Changes to a nanobody against a DUF3006 domain-containing protein

The target is a DUF3006 domain-containing protein from Alkalicoccobacillus.

Target sequence: MKKAVLDRFEDHDLAVLLIGENEKEYNVSRSILPKEVKEGSHLFVKLENDIVHSVTLDEEATKATENRIHNKMDKLREMKKMKRRSK

Starting nanobody, numbered sequentially along the chain: QVQLVESGGGLVQPRGSLRLSCAASGFTFSLAYMSWYRQAPGKEREMVSTISRNEDETNYSDSVKGRFTISRDNAKNTVYLHMNSLKPEDTAVYYCNALNVPPAPWGQGTQVTVSS

Predicted complex (target, then binder):
Amino acid sequence: MKKAVLDRFEDHDLAVLLIGENEKEYNVSRSILPKEVKEGSHLFVKLENDIVHSVTLDEEATKATENRIHNKMDKLREMKKMKRRSK
Amino acid sequence: QVQLVESGGGLVQPRGSLRLSCAASGFTFSLAYMSWYRQAPGKEREMVSTISRNEDETNYSDSVKGRFTISRDNAKNTVYLHMNSLKPEDTAVYYCNALNVPPAPWGQGTQVTVSS
């Protein structure tokens, strides 16, 4: 099993996955993906002979990323309230 | 070594038919989704059709839907594109490739020319 991220959806029911530590791009059919995925979803990928065999959602990693983004947005809003204005 | 060899192209009249073949080697063909692309002069390569491992899912671009049919024969490691009702705008070099695999080098393609 390798970790991956759904980078983007493309035309013709394709999706681009970034697989492994090197973030190698793979084009896959959306039909191989779990139905609940979205751009930025974290995935587990089973490779067989460098072929994507199955894809499952990494629900814990996906939730953790969403929480990190939420926390960064909150911190940015707080920093904007304290920031000096310039023109 | 991944190899993809396209064949079956040629010159054809409007409303004519052709069958393209793509012989694949160097990977486990029966596990891969296969696709056809085409590239017309001066245009970017575009996807035409995709087919799942066992033919239970097929997809087509809007421009070819209803006219083209993708099929495969896993025993022969071959994917086909059956083209009917051909139009001059179908003129292009046709390429196959695999999905779900590391990016493979494109083959030479096969030229389809529909007379205007």

All structures and binding outcomes described here were computed, and none was measured.

Variant 1. P103Y replaced a proline in CDR3 with a large aromatic residue. The starting nanobody had no reliable placement on the target, so P103 had no contacts that could be assigned. The change was predicted to impair binding. The variant was also poorly placed, which left no structural explanation, and the starting design remained the parent sequence.

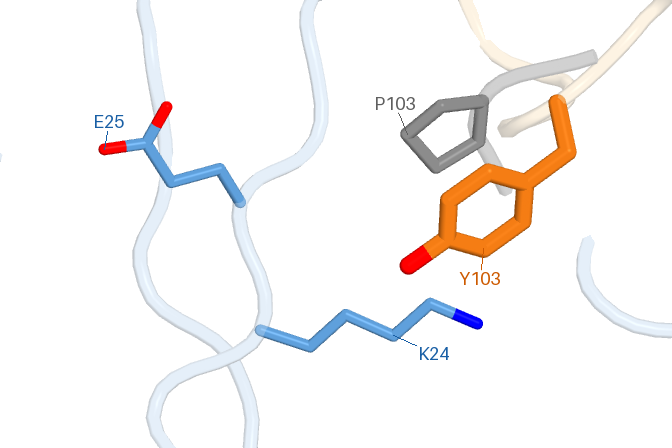
P103Y near target K24 and E25, with the old side chain in gray, the new one in orange and target residues in blue. These views use one predicted model apiece and draw its polar contacts as dashes; only those that persist from model to model count as bonds in the text.

Variant 2. L31Y exchanged an aliphatic side chain in CDR1, with no known partner on the target, for a bulkier aromatic one. Predicted binding was impaired. The position of the nanobody was still uncertain, so the loss could not be traced to any contact.

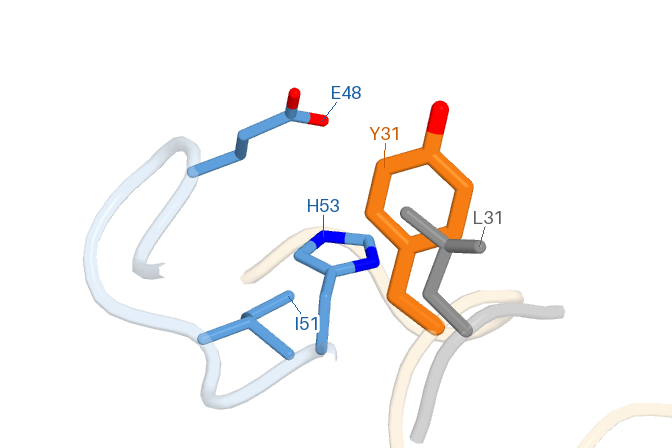
L31Y with target E48, I51 and H53.

Variant 3. R53T shortened a CDR2 residue and removed its positive charge. What the arginine touched could not be determined. This change was predicted to impair binding, and with neither complex well defined, there was no telling whether the charge or the length mattered.

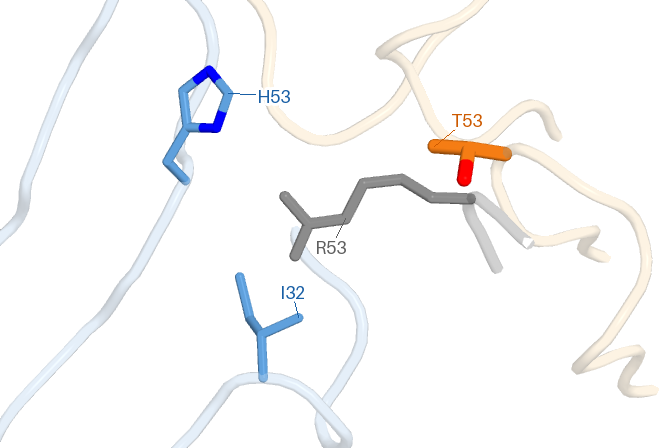
R53T with target I32 and H53.

Variant 4. N100L put a hydrophobic side chain of similar size in place of a polar amide in CDR3, again at a position without dependable contacts. The model predicted impaired binding. Leucine produced no settled complex, and the reason for the decline was unclear.

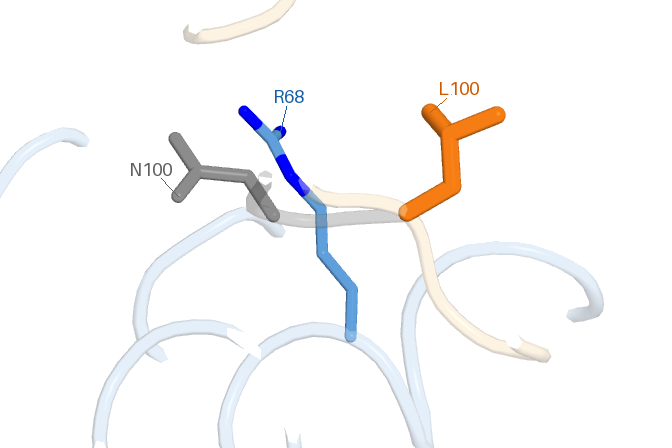
N100L with target R68, the earlier binder laid onto the variant's pose.

Variant 5. Y33N+E57G removed an aromatic ring from CDR1 and an acidic side chain from CDR2, neither of which had an established contact. Together they were predicted to impair binding. The complex remained ill defined, and the effects of the two changes could not be separated.

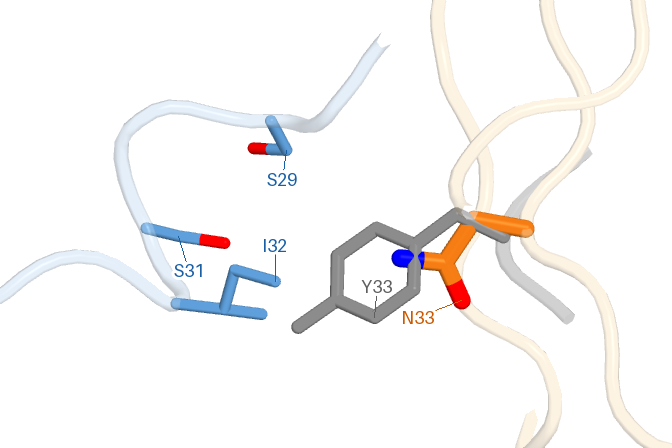
Y33N with target S29, S31 and I32.

Variant 6. N59F introduced a hydrophobic ring in CDR2, where the asparagine had no identifiable partner. Binding was predicted to be impaired. The nanobody had no trustworthy orientation to explain the result, and the parent sequence was still the starting design.

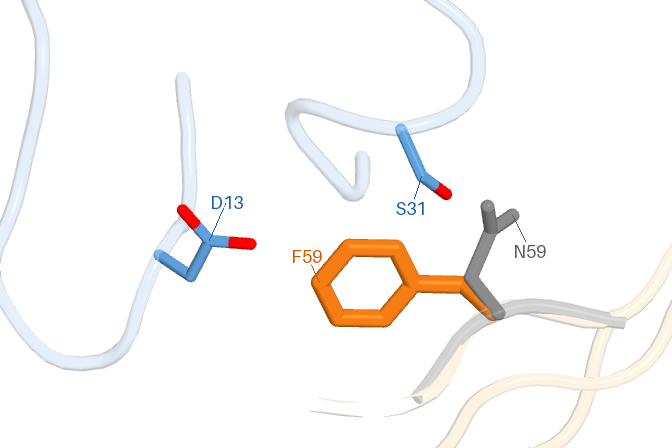
N59F with target D13 and S31, the earlier binder laid onto the variant's pose.

Variant 7. V101A trimmed a branched CDR3 side chain, whose surroundings were uncertain, to a methyl group. It was predicted to improve binding greatly and became the parent sequence. The nanobody now took a defined position, with A101 lightly touching target Y26, N27, D50 and I51. Its neighbor N100 formed backbone hydrogen bonds with target N27 and V52, both in strands. Alanine probably fitted a space too tight for valine, letting the loop come close enough for this backbone pairing.

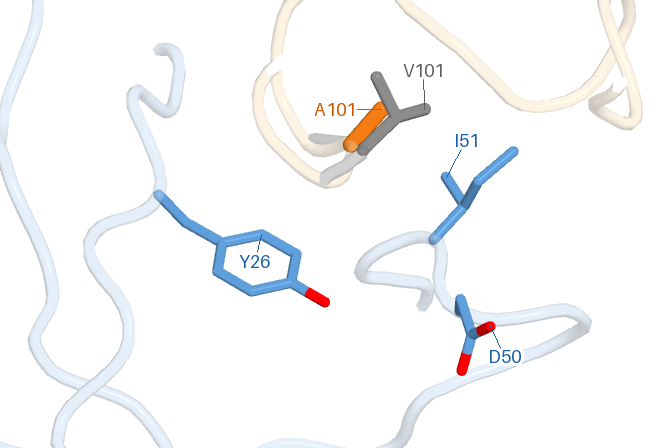
V101A with target Y26, D50 and I51.

Variant 8. P103E placed a negative charge in CDR3 where proline had only grazed target K24 and E25. It was predicted to impair binding severely. The defined placement was lost, so the glutamate had no contacts to examine. Repulsion from target E25 and nearby E10 was a plausible cause, and losing the rigidity of proline may have contributed.

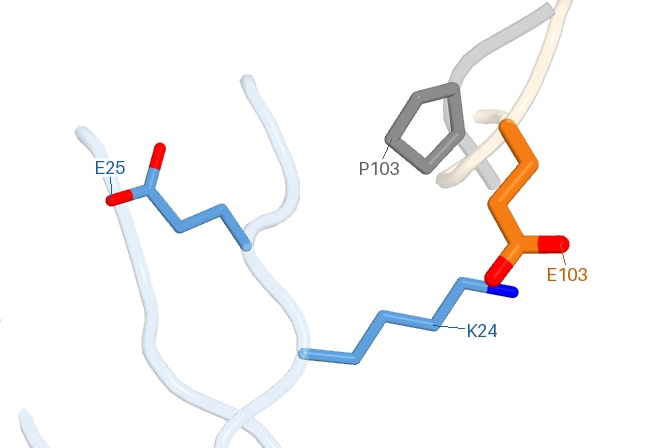
P103E with target K24 and E25, the variant laid onto the earlier design's pose.

Variant 9. L99V shortened a CDR3 leucine that rested against target L14. Predicted binding was sharply impaired, and the complex could no longer be modelled with confidence. Valine is also hydrophobic, but it branches closer to the backbone and reaches less far. The contact with L14 therefore seemed to need the length and shape of leucine.

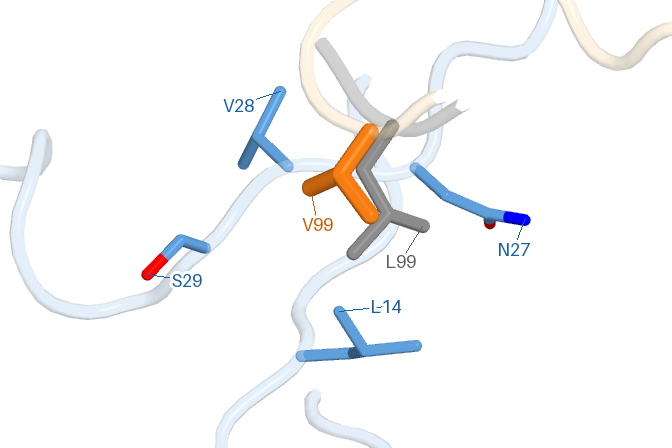
L99V with target L14, N27, V28 and S29.

Variant 10. L31Y was tried on the parent sequence carrying V101A, in which this CDR1 leucine lay against target E48 and I51. The prediction was a large impairment of binding. The nanobody lost its defined position, possibly because a long, rigid ring could not fit where leucine sat beside I51. Tyrosine had now been disfavored here in two backgrounds.

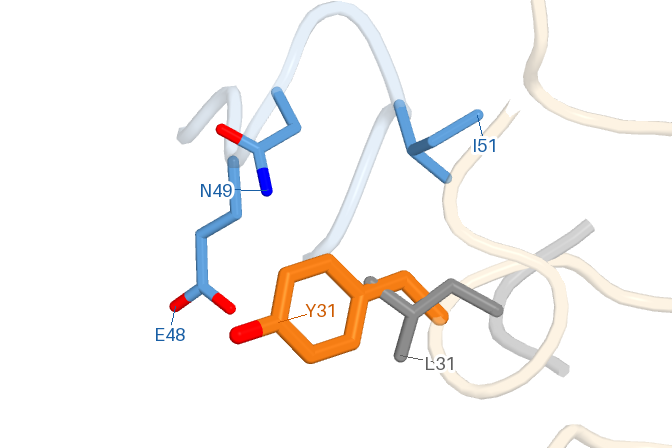
L31Y with target E48, N49 and I51.

Variant 11. Y33D+N100G changed CDR1 and CDR3 together. Y33 had leaned on target S29, while N100, besides its backbone pairing with N27 and V52, had packed against V28 and hydrogen-bonded to the backbone of S29. The pair was predicted to impair binding. G100 kept the backbone pairing but lost the other contacts, and D33 only brushed S29. Binder F27 and A32 gained packing against target I51, which apparently did not make up for thinner coverage of V28 and S29. Neither change could be blamed individually.

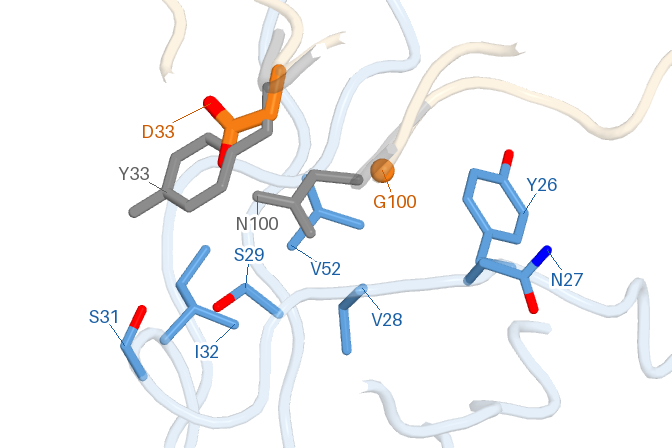
Y33D+N100G with target Y26, N27, V28, S29, S31, I32 and V52.

Variant 12. P102M substituted a long, flexible side chain for a CDR3 proline seated against target Y26 and D50. The change was predicted to impair binding heavily, and no reliable complex remained. Proline rings pack well against aromatic residues and also restrict the backbone, so methionine may have cost both the fit to Y26 and the shape of the loop.

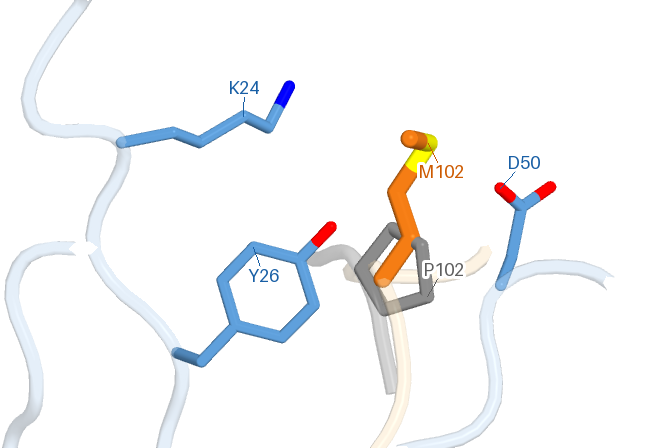
P102M with target K24, Y26 and D50.

Variant 13. A101L+P103R enlarged two CDR3 residues. A101 had been in light contact with target Y26, N27, D50 and I51, and P103 with K24 and E25. Binding was predicted to be greatly impaired. The variant had no dependable placement. Crowding by leucine would agree with the earlier preference for alanine over valine, but the arginine could have contributed and was not tested alone.

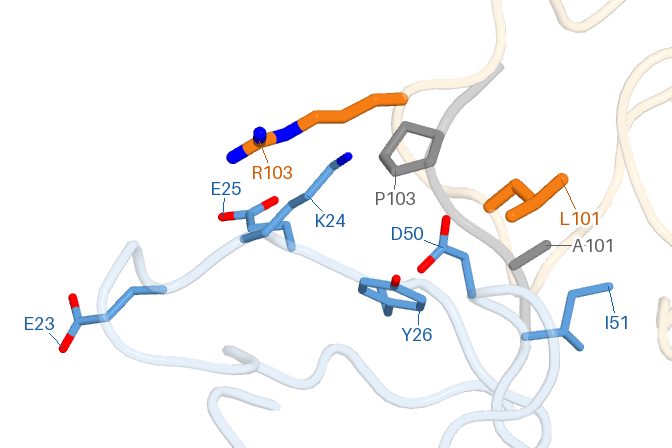
A101L+P103R with target E23, K24, E25, Y26, D50 and I51, the variant laid onto the earlier design's pose.

Variant 14. F27W+P103A enlarged a CDR1 ring that just reached target I51 and replaced the CDR3 proline that skimmed K24 and E25. The combination was predicted to impair binding. W27 made no consistent contact, whereas A103 packed against target E25 and formed a backbone hydrogen bond with it. Binder A101 also gained a backbone bond to N27, and P102 gained packing against K24.

Elsewhere, binder T28 lost its hydrogen bond to target N49, L31 its packing against E48 and M47 its packing against L14, while binder E44 came close to the like-charged D11. These costs probably outweighed the gains in CDR3, though they could not be assigned to either change.

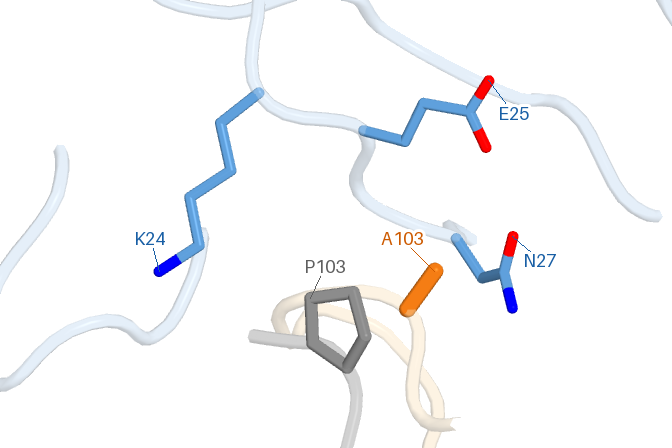
P103A with target K24, E25 and N27.

Variant 15. R53K+P103K put lysines in CDR2 and CDR3. R53 had hydrogen-bonded to the backbone of target V52, and P103 had made only glancing contact with K24 and E25. This variant was predicted to improve binding and became the parent sequence. K53 had no persistent contact, but K103 formed a salt bridge with target E10 and packed along V16, E25, Y26 and N27, despite lying near the positive R8. It also made a backbone hydrogen bond with E25, using an amide hydrogen that proline lacks.

The nanobody shifted on the target. Binder Y37 and E44 gained hydrogen bonds to target D13 and H12, respectively, and binder R45 formed a salt bridge with D11. The contacts of binder T28 with N49, L31 with E48 and M47 with H12 were lost. A long, positive side chain plausibly suited the surface at position 103, but no variant separated its effect from that of R53K.

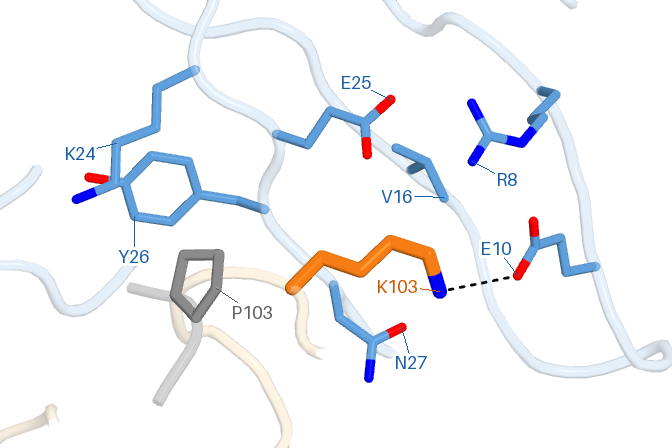
P103K with target R8, E10, V16, K24, E25, Y26 and N27.

Variant 16. F27Y added a hydroxyl to a CDR1 ring that no longer touched the target consistently. The model predicted that it would impair binding. Y27 also stayed out of steady contact. Binder R45 gained packing against target D11, while binder Y37 lost its hydrogen bond to D13. Any effect was probably indirect, since nothing at position 27 itself explained it.

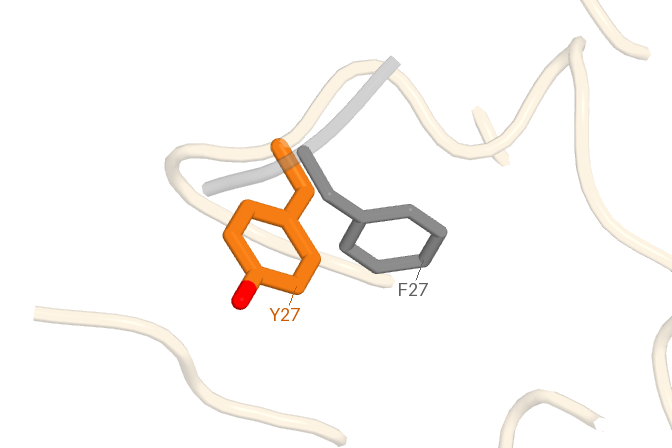
F27Y, with the earlier binder laid onto the variant's pose and no target residue close enough to be drawn.

Variant 17. N100M replaced the CDR3 asparagine that paired through its backbone with target N27 and V52, hydrogen-bonded to the backbone of S29 and packed against V52. Predicted binding was essentially unchanged, and the parent sequence was kept. M100 preserved the backbone pairing and gave up the bond to S29, packing instead against V28, S29 and I32 as well as V52. Wider hydrophobic contact seemed to balance the lost polar one.

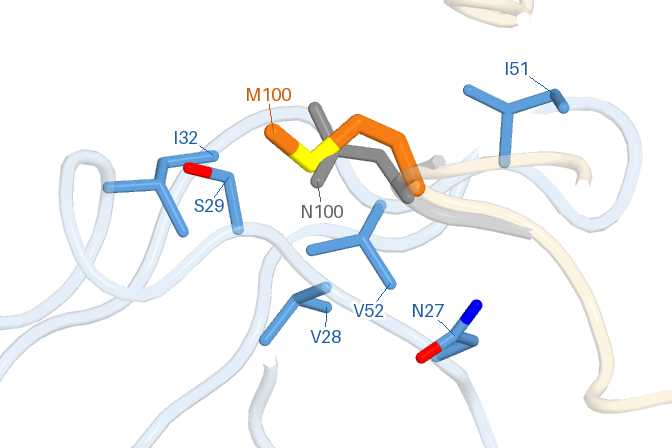
N100M with target N27, V28, S29, I32, I51 and V52.

Variant 18. A98T+A101L enlarged two CDR3 alanines whose backbones both hydrogen-bonded to target N27. A large impairment of binding was predicted. The complex lost its definition, as it had in the other variant containing A101L. Extra bulk may have held the loop away from N27, although leucine was never tried alone and threonine may have shared responsibility.

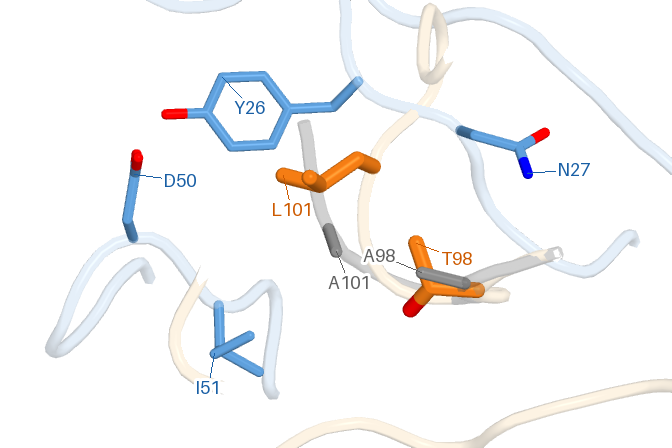
A98T+A101L with target Y26, N27, D50 and I51, the variant laid onto the earlier design's pose.

Variant 19. N97K lengthened a residue at the base of CDR3 that hydrogen-bonded to target N27, and gave it a positive charge. The change was predicted to improve binding and was carried forward. K97 retained a hydrogen bond to N27 and also packed against it. Binder A98 lost its backbone bond to N27, and K103 lost its salt bridge with E10. The added packing may have helped, as may positive charge near an acidic part of the target, but these contacts only partly explained the gain.

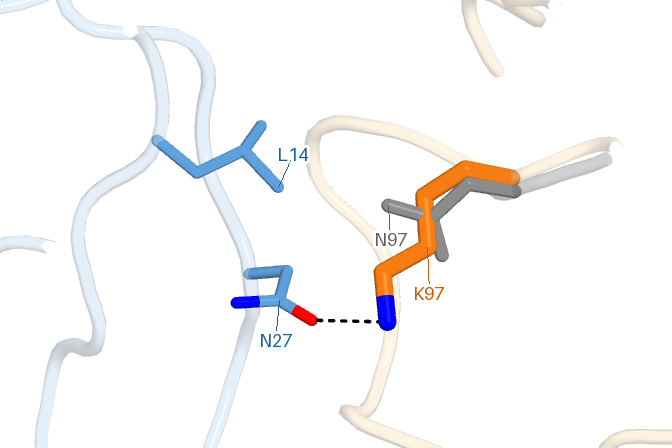
N97K with target L14 and N27.

The best design was variant 19, which carried R53K+N97K+V101A+P103K. It had a confidently modelled interface and was predicted to bind far better than the starting nanobody.

Final sequence: QVQLVESGGGLVQPRGSLRLSCAASGFTFSLAYMSWYRQAPGKEREMVSTISKNEDETNYSDSVKGRFTISRDNAKNTVYLHMNSLKPEDTAVYYCKALNAPKAPWGQGTQVTVSS

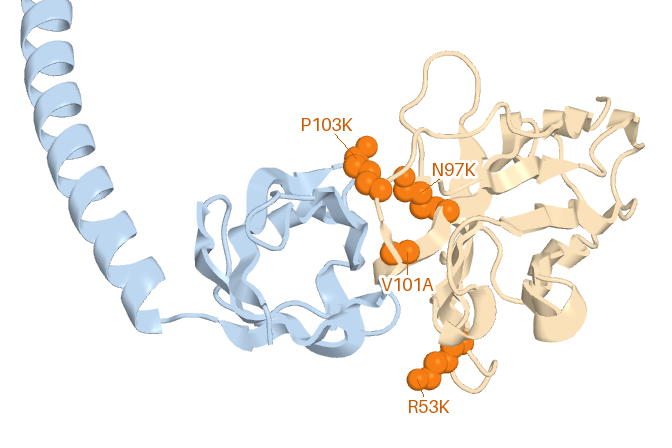
The whole final complex, with the target in pale blue, the binder in pale orange and the side chains that differ from the start as orange spheres.

The predictions favored a binder whose CDR3 lay along the target strand from K24 to S29, with the backbones of binder residues 100, 101 and 103 hydrogen-bonded to target E25, N27 and V52. The clearest preference was for a small side chain at 101, where alanine gave the largest single step. Leucine at 99 and proline at 102 were favored for packing against target L14 and Y26, while position 100 accepted either asparagine or methionine. Lysine was favored at 97, against target N27, and at 103 when accompanied by R53K. The salt bridge from K103 to E10 appeared dispensable, whereas its packing and backbone bond persisted. Around this core, binder T28 hydrogen-bonded to the backbone of target N49, L31 packed against N49 and I51, and framework Y37 hydrogen-bonded to D13 and rested on D13 and L14.

The predictions argued against more bulk at binder positions 31 and 101, valine at 99, methionine at 102, an acidic residue at 103 and a larger aromatic residue at 27. Changes tried only before the nanobody had a defined position gave much weaker guidance.